User: What surface does this nanobody cover on its target, the GIY-YIG domain of UvrABC system protein C from Kocuria rhizophila?
Target: TNPGVYRFRDEHGRVIYVGKAKNLRNRVSSYFAPLHQLAPKTRAMVTTAAAVQWTVVGSEFESLQLEYTWIKEFAPRFNI
Starting nanobody: QVQLQESGGGLVQAGGSLRLSCAASGSLSSFDNTGWYRQAPGKEREFVAGISKSGSENYADSVKGRFTISRDNDTVYLQMNSLKPEDTAVYYCAALTYMDRGGTEATIYWGQGTQVTVSS

Folding the sequences together gives this model.
Amino acid sequence: TNPGVYRFRDEHGRVIYVGKAKNLRNRVSSYFAPLHQLAPKTRAMVTTAAAVQWTVVGSEFESLQLEYTWIKEFAPRFNI
Amino acid sequence: QVQLQESGGGLVQAGGSLRLSCAASGSLSSFDNTGWYRQAPGKEREFVAGISKSGSENYADSVKGRFTISRDNDTVYLQMNSLKPEDTAVYYCAALTYMDRGGTEATIYWGQGTQVTVSS
């Protein structure tokens, strides 16, 4: 119920993936207890990650805008 | 700081069983999710099983019905039954913890890994 945008960082602090979700905690937790097998690129992202940060926004439209902004800013290698 | 250490790996014949343990320096009951991943030679690390703070369990399709995750205070367990050569991998314990109540950041902890080898 808290829409927002999250970013995964590796052990060196680089942003390696950006995503958005309607429920941030559920989405972040699902990467570590998925209902089905993750795609190979997603598995590589999750096992490279050392931290995840997120920002709550006021609407799903705002989350799309922020997601786009962070992808452009950080060029995360797992969003390609 | 949380440190995770796996144990219980080894060599086992196909059809056999092993029980892995993951010990933490802090209490694992304070984490949002804990679980197991594995990495076979030449492959990416993949999810095996997880258990949430509330006790909800999730399993990869390849291990459903054969593996059981459980947890007590400081230890997460993976009971592996009906083992197959395809289960051969290094098994890693993982934990996700939220930094503050109501915080916007979580840390991901990984263990050192324990080797499981299933011979045919």
């Amino acid at each position: 119920t808290n829409p927002g945008v999250y970013r995964f960082r590796d052990e060196h602090g680089r942003v390696i993936y950006v995503g958005k979700a309607k429920n941030l905690r559920n989405r972040v937790s699902s990467y570590f207890a998925p209902l089905h097998q993750l795609a190979p690129k997603t598995r590589a992202m999750v096992t490279t990650a050392a931290a995840v940060q997120w920002t709550v926004v006021g609407s799903e439209f705002e989350s799309l805008q922020l997601e786009y902004t962070w992808i452009k800013e950080f060029a995360p290698r797992f969003n390609i | 700081q949380v440190q995770l250490q796996e144990s219980g790996g080894g060599l086992v014949q196909a059809g056999g069983s092993l029980r892995l343990s993951c010990a933490a320096s802090g209490s694992l009951s304070s984490f949002d999710n804990t679980g197991w991943y594995r990495q076979a030679p030449g492959k990416e690390r993949e999810f095996v099983a997880g258990i949430s703070k509330s006790g909800s369990e999730n399993y990869a399709d390849s291990v459903k019905g054969r593996f059981t995750i459980s947890r007590d205070n400081d230890t997460v367990y993976l009971q592996m039954n009906s083992l197959k050569p395809e289960d051969t991998a290094v098994y890693y314990c993982a934990a996700l913890t939220y930094m503050d109540r109501g915080g916007t950041e979580a840390t991901i902890y990984w263990g050192q890994g324990t080797q499981v080898t299933v011979s045919s």

Model: It covers a helical stretch carrying the target's Arg25, Val28 and Phe32, a second helix around Thr47, and a strand running from Ala50 to Trp54. Numbering is sequential along each chain, without an antibody scheme. Every structure and outcome here is computed, not measured.

User: Each step mutates the working design, the best so far. What does leucine in place of the binder's Tyr98, in CDR3, do?

Model: It is predicted to weaken binding, so tyrosine stays. The ring lies against the target's Arg25 and Trp54, and the residue hydrogen-bonds to Ser29 and the Arg25 backbone. Leucine yields no reliable pose, leaving the cause uncertain.

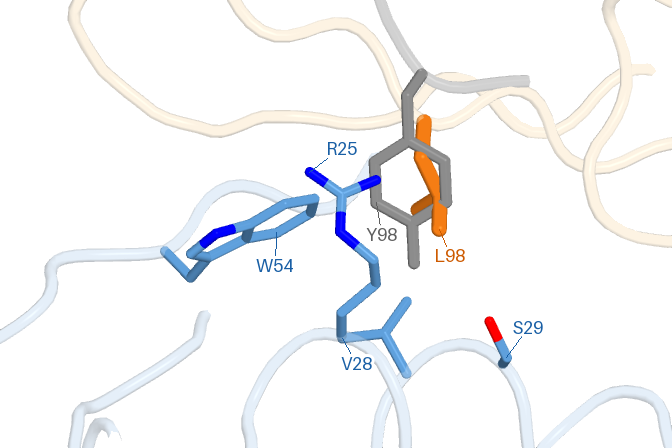
Leucine in place of Tyr98, with the old side chain gray, the new one orange, and the target's Arg25, Val28, Ser29 and Trp54 blue. Here and below, any dashes link polar atoms that lie close in one sampled model; the text follows the consensus of the predictions, so the two can differ.

User: And leucine in place of Thr107, also in CDR3?

Model: This is predicted to strengthen binding and joins the working design. Threonine only grazes the target's Ala50, whereas leucine rests on Ala51, probably because a longer nonpolar side chain reaches that methyl group. The binder's Tyr98 also gains contact with the target's Val28.

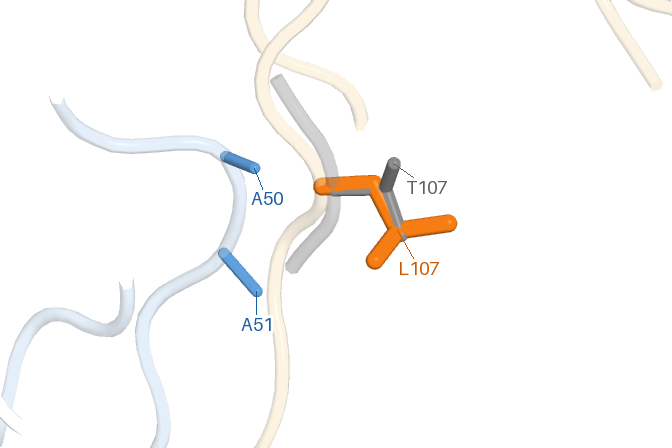
Leucine in place of Thr107, beside the target's Ala50 and Ala51.

User: What about valine in place of neighboring Ile108?

Model: The mutation is predicted to be severely damaging and is dropped. Isoleucine nestles among the target's Phe8, Phe32, Ala49, Ala50 and Ala51, with a backbone hydrogen bond to Ala50. Valine, one carbon smaller, may underfill that hollow in this design, but no dependable placement emerges.

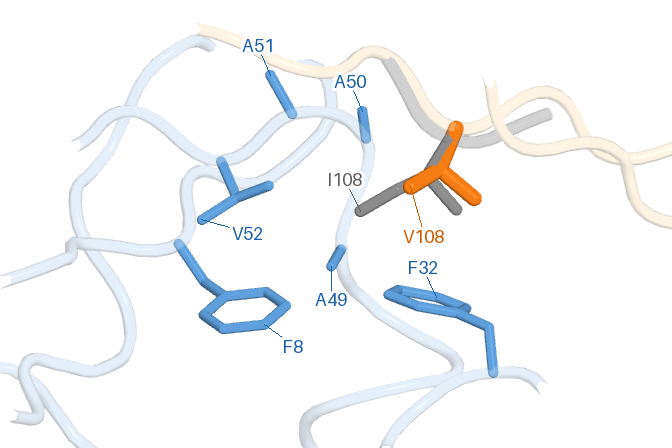
Valine in place of Ile108, among the target's Phe8, Phe32 and Ala49 to Val52.

User: How does histidine in place of Leu96, in CDR3, fare?

Model: It is predicted to destabilize the complex greatly, so leucine remains. Leucine covers the target's Val28 and Phe32, while the histidine variant has no convincing pose. A polar ring is presumably a poor partner for those greasy side chains.

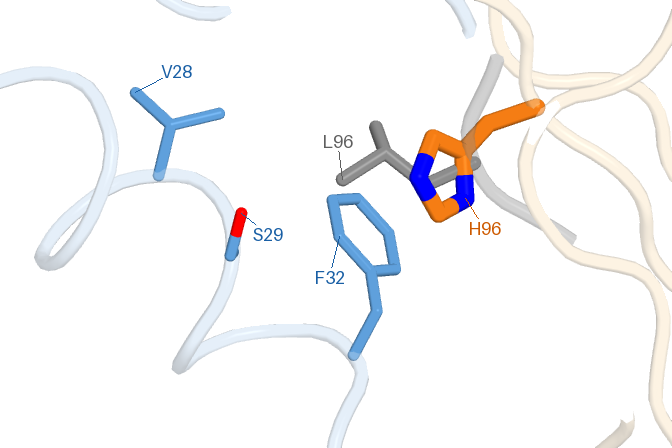
Histidine in place of Leu96, near the target's Val28, Ser29 and Phe32.

User: Next is valine in place of Ala106, in CDR3.

Model: Binding is predicted to weaken sharply, and alanine stays. It pairs backbone to backbone with the target's Val52 and sits against Trp54. With valine the arrangement becomes uncertain, perhaps because paired backbones leave little room for a branch.

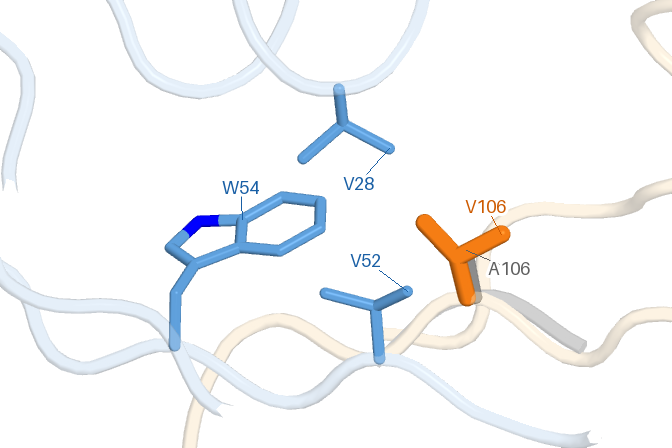
Valine in place of Ala106, near the target's Val28, Val52 and Trp54.

User: What about histidine in place of Ala106?

Model: This too is predicted to be highly damaging and is discarded. No trustworthy pose replaces alanine's contacts with the target's Val52 and Trp54. Since a branched hydrocarbon and a polar ring both do badly, size is the likely problem.

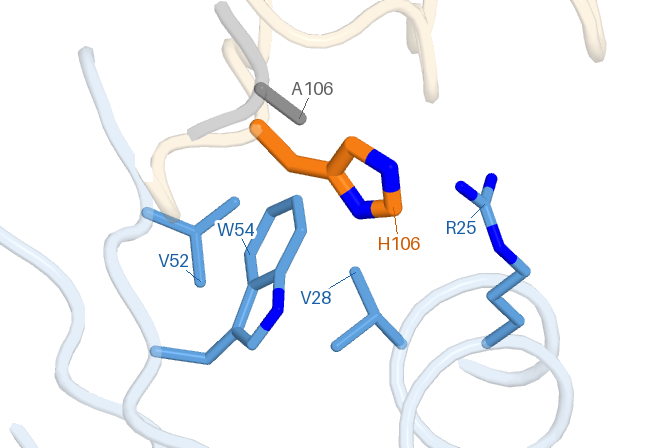
Histidine in place of Ala106, near the target's Arg25, Val28, Val52 and Trp54.

User: And isoleucine in place of the binder's Leu96?

Model: It is predicted to weaken binding, though less than histidine, and is not kept. Leucine's fit against the target's Val28 and Phe32 gives way to an unresolved pose. Isoleucine is equally hydrophobic but branches nearer the backbone, suggesting that shape matters too.

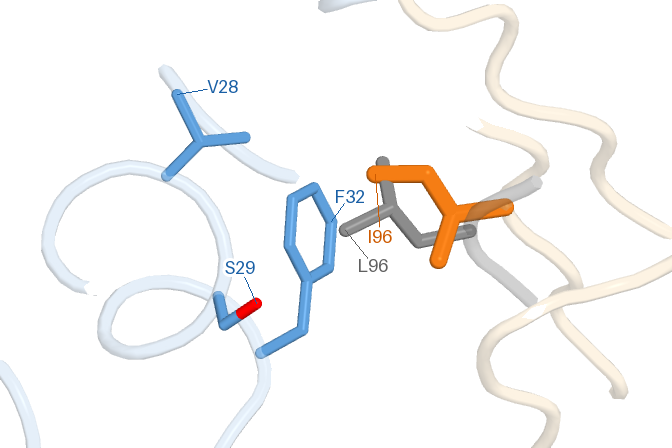
Isoleucine in place of Leu96, near the target's Val28, Ser29 and Phe32.

User: What happens with tryptophan in place of Gly103, in CDR3?

Model: The complex is predicted to be destabilized, so glycine stays. Glycine just brushes the target's Trp54, and the variant cannot be placed with confidence. The bulky indole may crowd this end of the loop.

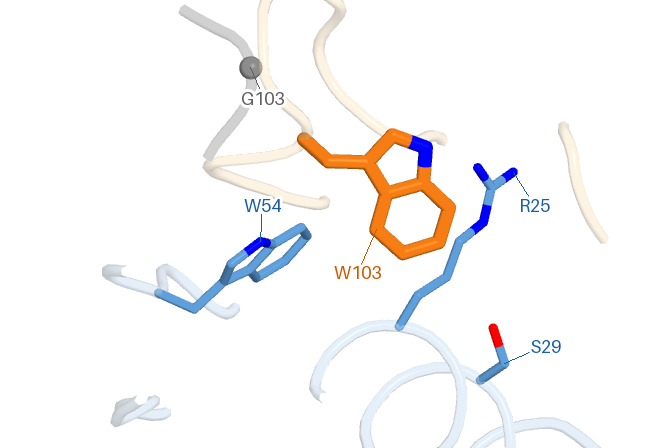
Tryptophan in place of Gly103, near the target's Arg25, Ser29 and Trp54.

User: And alanine in place of the binder's Tyr98?

Model: This is predicted to be advantageous and is carried forward. Tyrosine's hydrogen bonds and packing disappear, and alanine makes no lasting contact. Instead, the binder's Met99 settles onto the target's Arg25, Val28 and Trp54, while the binder's Leu96 loses touch with Val28. A small residue may make room for methionine in a way leucine cannot, although leucine was tried before Leu107 was present.

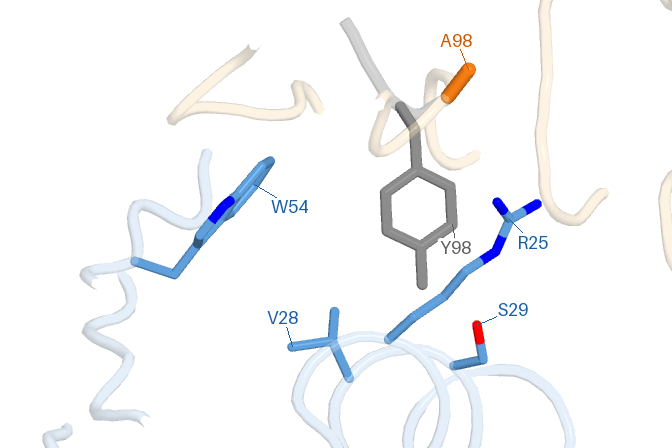
Alanine in place of Tyr98, near the target's Arg25, Val28, Ser29 and Trp54.

User: How about valine in place of the binder's Gly103?

Model: It is predicted to be tolerated, with no clear gain, so glycine remains. The backbone hydrogen bond that glycine now makes to the target's Trp54 survives, and valine adds packing there. The binder's framework Phe47 also gains a backbone hydrogen bond to the target's Gln37. Moderate bulk seems to fit, at least with Ala98 present.

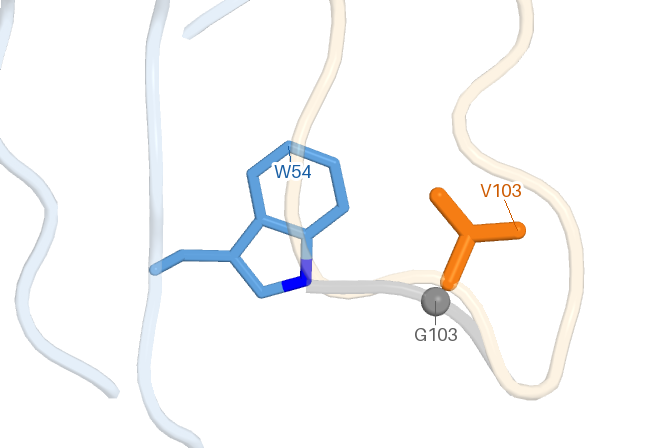
Valine in place of Gly103, beside the target's Trp54.

User: With Ala98 in the binder, what does valine in place of Ala106 do?

Model: It is again predicted to weaken binding drastically and is set aside. Alanine still lies against the target's Val52 and Trp54, and valine gives no credible pose. The space apparently remains tight.

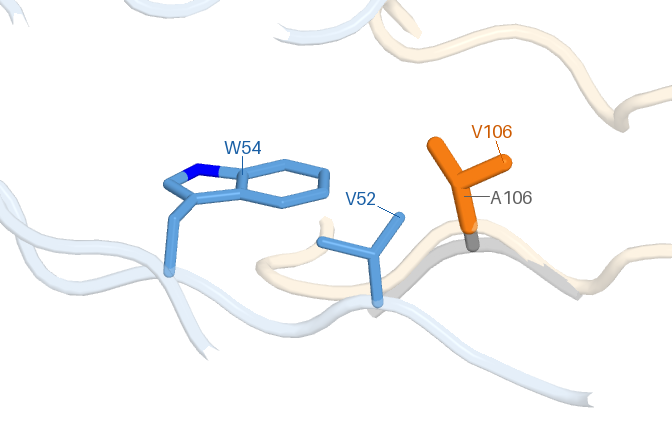
Valine in place of Ala106, beside the target's Val52 and Trp54.

User: What about two CDR3 mutations, isoleucine in place of Met99 and isoleucine in place of Leu107?

Model: Together they are predicted to leave binding about unchanged, and neither is adopted. Ile99 keeps methionine's packing on the target's Arg25, Val28 and Trp54 and adds a backbone hydrogen bond to Arg25. At binder position 107, either residue only skims the target's Ala50 and Ala51.

In the framework, Trp110 gains a hydrogen bond to the target's Ala49 backbone, while Tyr37 loses one to the target's Tyr31 and Phe47 leaves the target's Ala33. These shifts may cancel out.

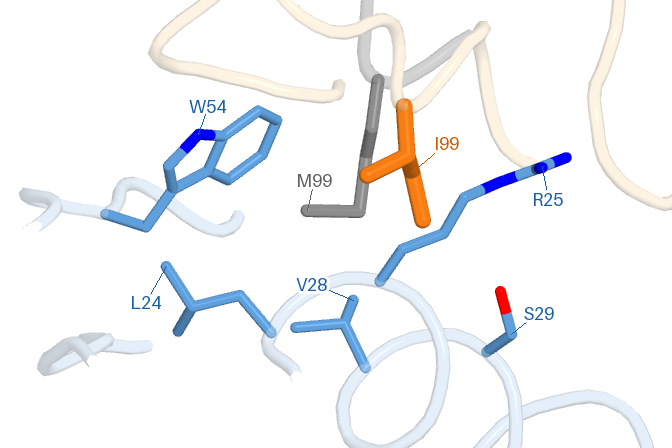
Isoleucine in place of Met99, near the target's Leu24, Arg25, Val28, Ser29 and Trp54.

User: And lysine in place of Asp100, in CDR3, with valine in place of Ala106?

Model: The pair is predicted to destabilize the complex severely, and both are dropped. Asp100 has no persistent target contact, Ala106 holds the target's Val52 and Trp54, and the variant's pose is indeterminate. Valine alone does comparable harm, so the charge reversal cannot be judged.

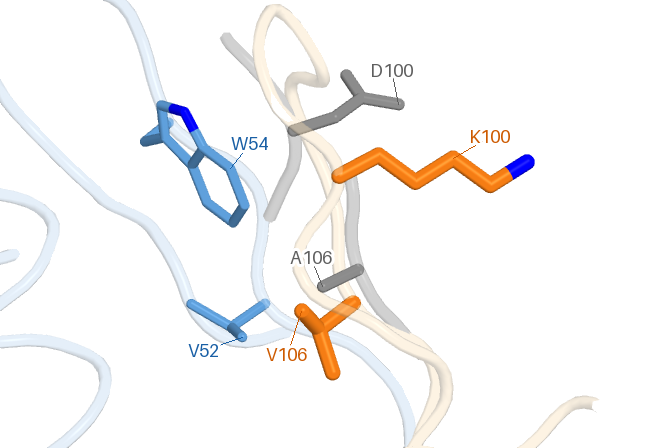
Lysine in place of Asp100 and valine in place of Ala106, with the target's Val52 and Trp54.

User: How does valine in place of Ile108 fare in the current working design?

Model: This time it is predicted to be tolerated, though without benefit, so isoleucine stays. Valine keeps the target's Phe32 and Ala50, including the backbone hydrogen bond, but loses Phe8, Ala49 and Ala51. The binder's Trp110 gains a hydrogen bond to the target's Ala49 backbone.

Only Ala98 distinguishes this binder from the earlier valine variant. Perhaps the repacking around its Met99 lets it afford a less completely filled hollow.

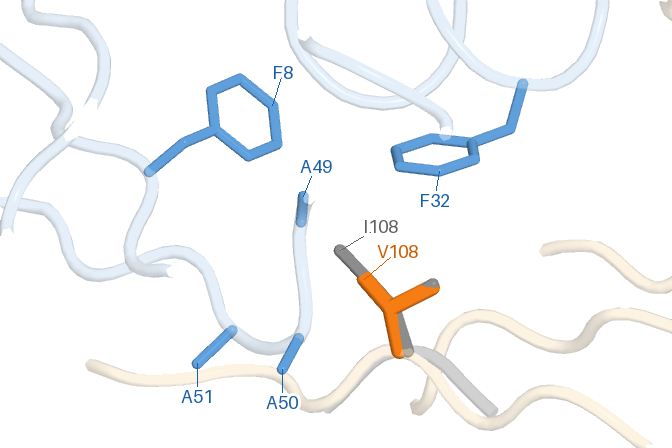
Valine in place of Ile108, among the target's Phe8, Phe32 and Ala49 to Ala51.

User: What about valine in place of Asn33, in CDR1, with asparagine in place of Thr104, in CDR3?

Model: The combination is predicted to stabilize the complex, and both enter the working design. Val33 trades a hydrogen bond to the target's Ser29 for packing on Ser29 and Phe32, plausibly extending the nonpolar cover. Asn104 keeps the backbone pairing with the target's Trp54 and also leans against it.

The binder's Phe47, Leu96 and Glu105 gain contacts with the target's Gln37, Val28 and Ala51, respectively. Neither mutation is tried alone, so the credit cannot be divided.

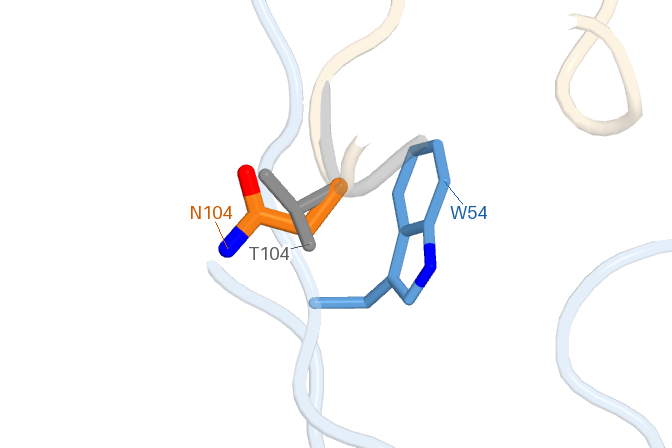
Asparagine in place of Thr104, beside the target's Trp54.

User: And glutamate in place of Asp32, in CDR1?

Model: Binding is predicted to strengthen, and glutamate is kept. It preserves the salt bridge to the target's Arg25 and now packs against that residue too, probably thanks to its extra methylene. The binder's Met99 gains a backbone hydrogen bond to Arg25. This comes despite the binder's Tyr37, Met99 and Glu105 losing contacts with the target's Tyr31, Leu24 and Ala51, respectively.

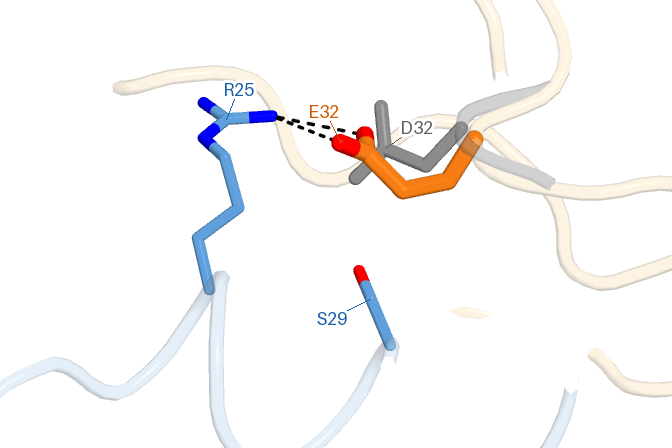
Glutamate in place of Asp32, near the target's Arg25 and Ser29.

User: Which design comes out best overall?

Model: The one carrying Glu32, Val33, Ala98, Asn104 and Leu107. It is predicted to bind far more strongly than the starting nanobody, with a confidently modelled interface.
Final nanobody: QVQLQESGGGLVQAGGSLRLSCAASGSLSSFEVTGWYRQAPGKEREFVAGISKSGSENYADSVKGRFTISRDNDTVYLQMNSLKPEDTAVYYCAALTAMDRGGNEALIYWGQGTQVTVSS

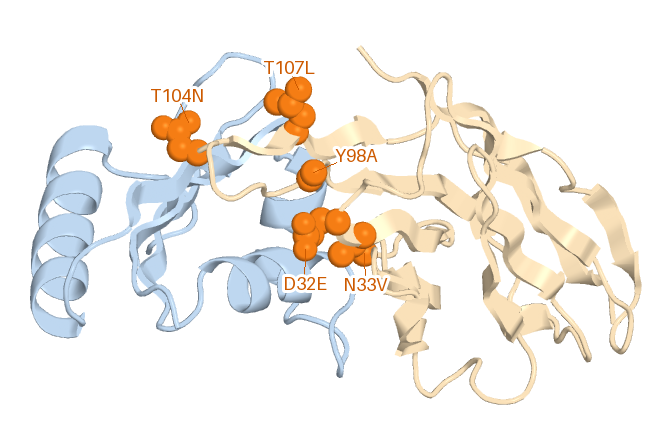
The whole final complex, with the target pale blue, the binder pale orange, and side chains that differ from the start as orange spheres.

User: What does this target want from a binder?

Model: The predictions favor a CDR3 that pairs along the target's strand, with binder residues 104, 106 and 108 making backbone hydrogen bonds to Trp54, Val52 and Ala50. Binder position 106 suits tiny alanine, 107 a nonpolar leucine, and 108 an isoleucine reaching the target's Phe8 and Phe32.

They also favor nonpolar cover on the target's Phe32, from the binder's Leu96, Val33 and framework Tyr37 and Phe47, while framework Arg45 and Trp110 rest on the target's Thr47. Around the target's Arg25, they prefer glutamate at binder position 32 and a hydrophobic residue at 99, next to a small one at 98.

In the binder, they argue against enlarging Ala106, histidine or isoleucine at 96, leucine at 98 and tryptophan at 103. Valine at 108 is a risk, tolerated only with Ala98 present.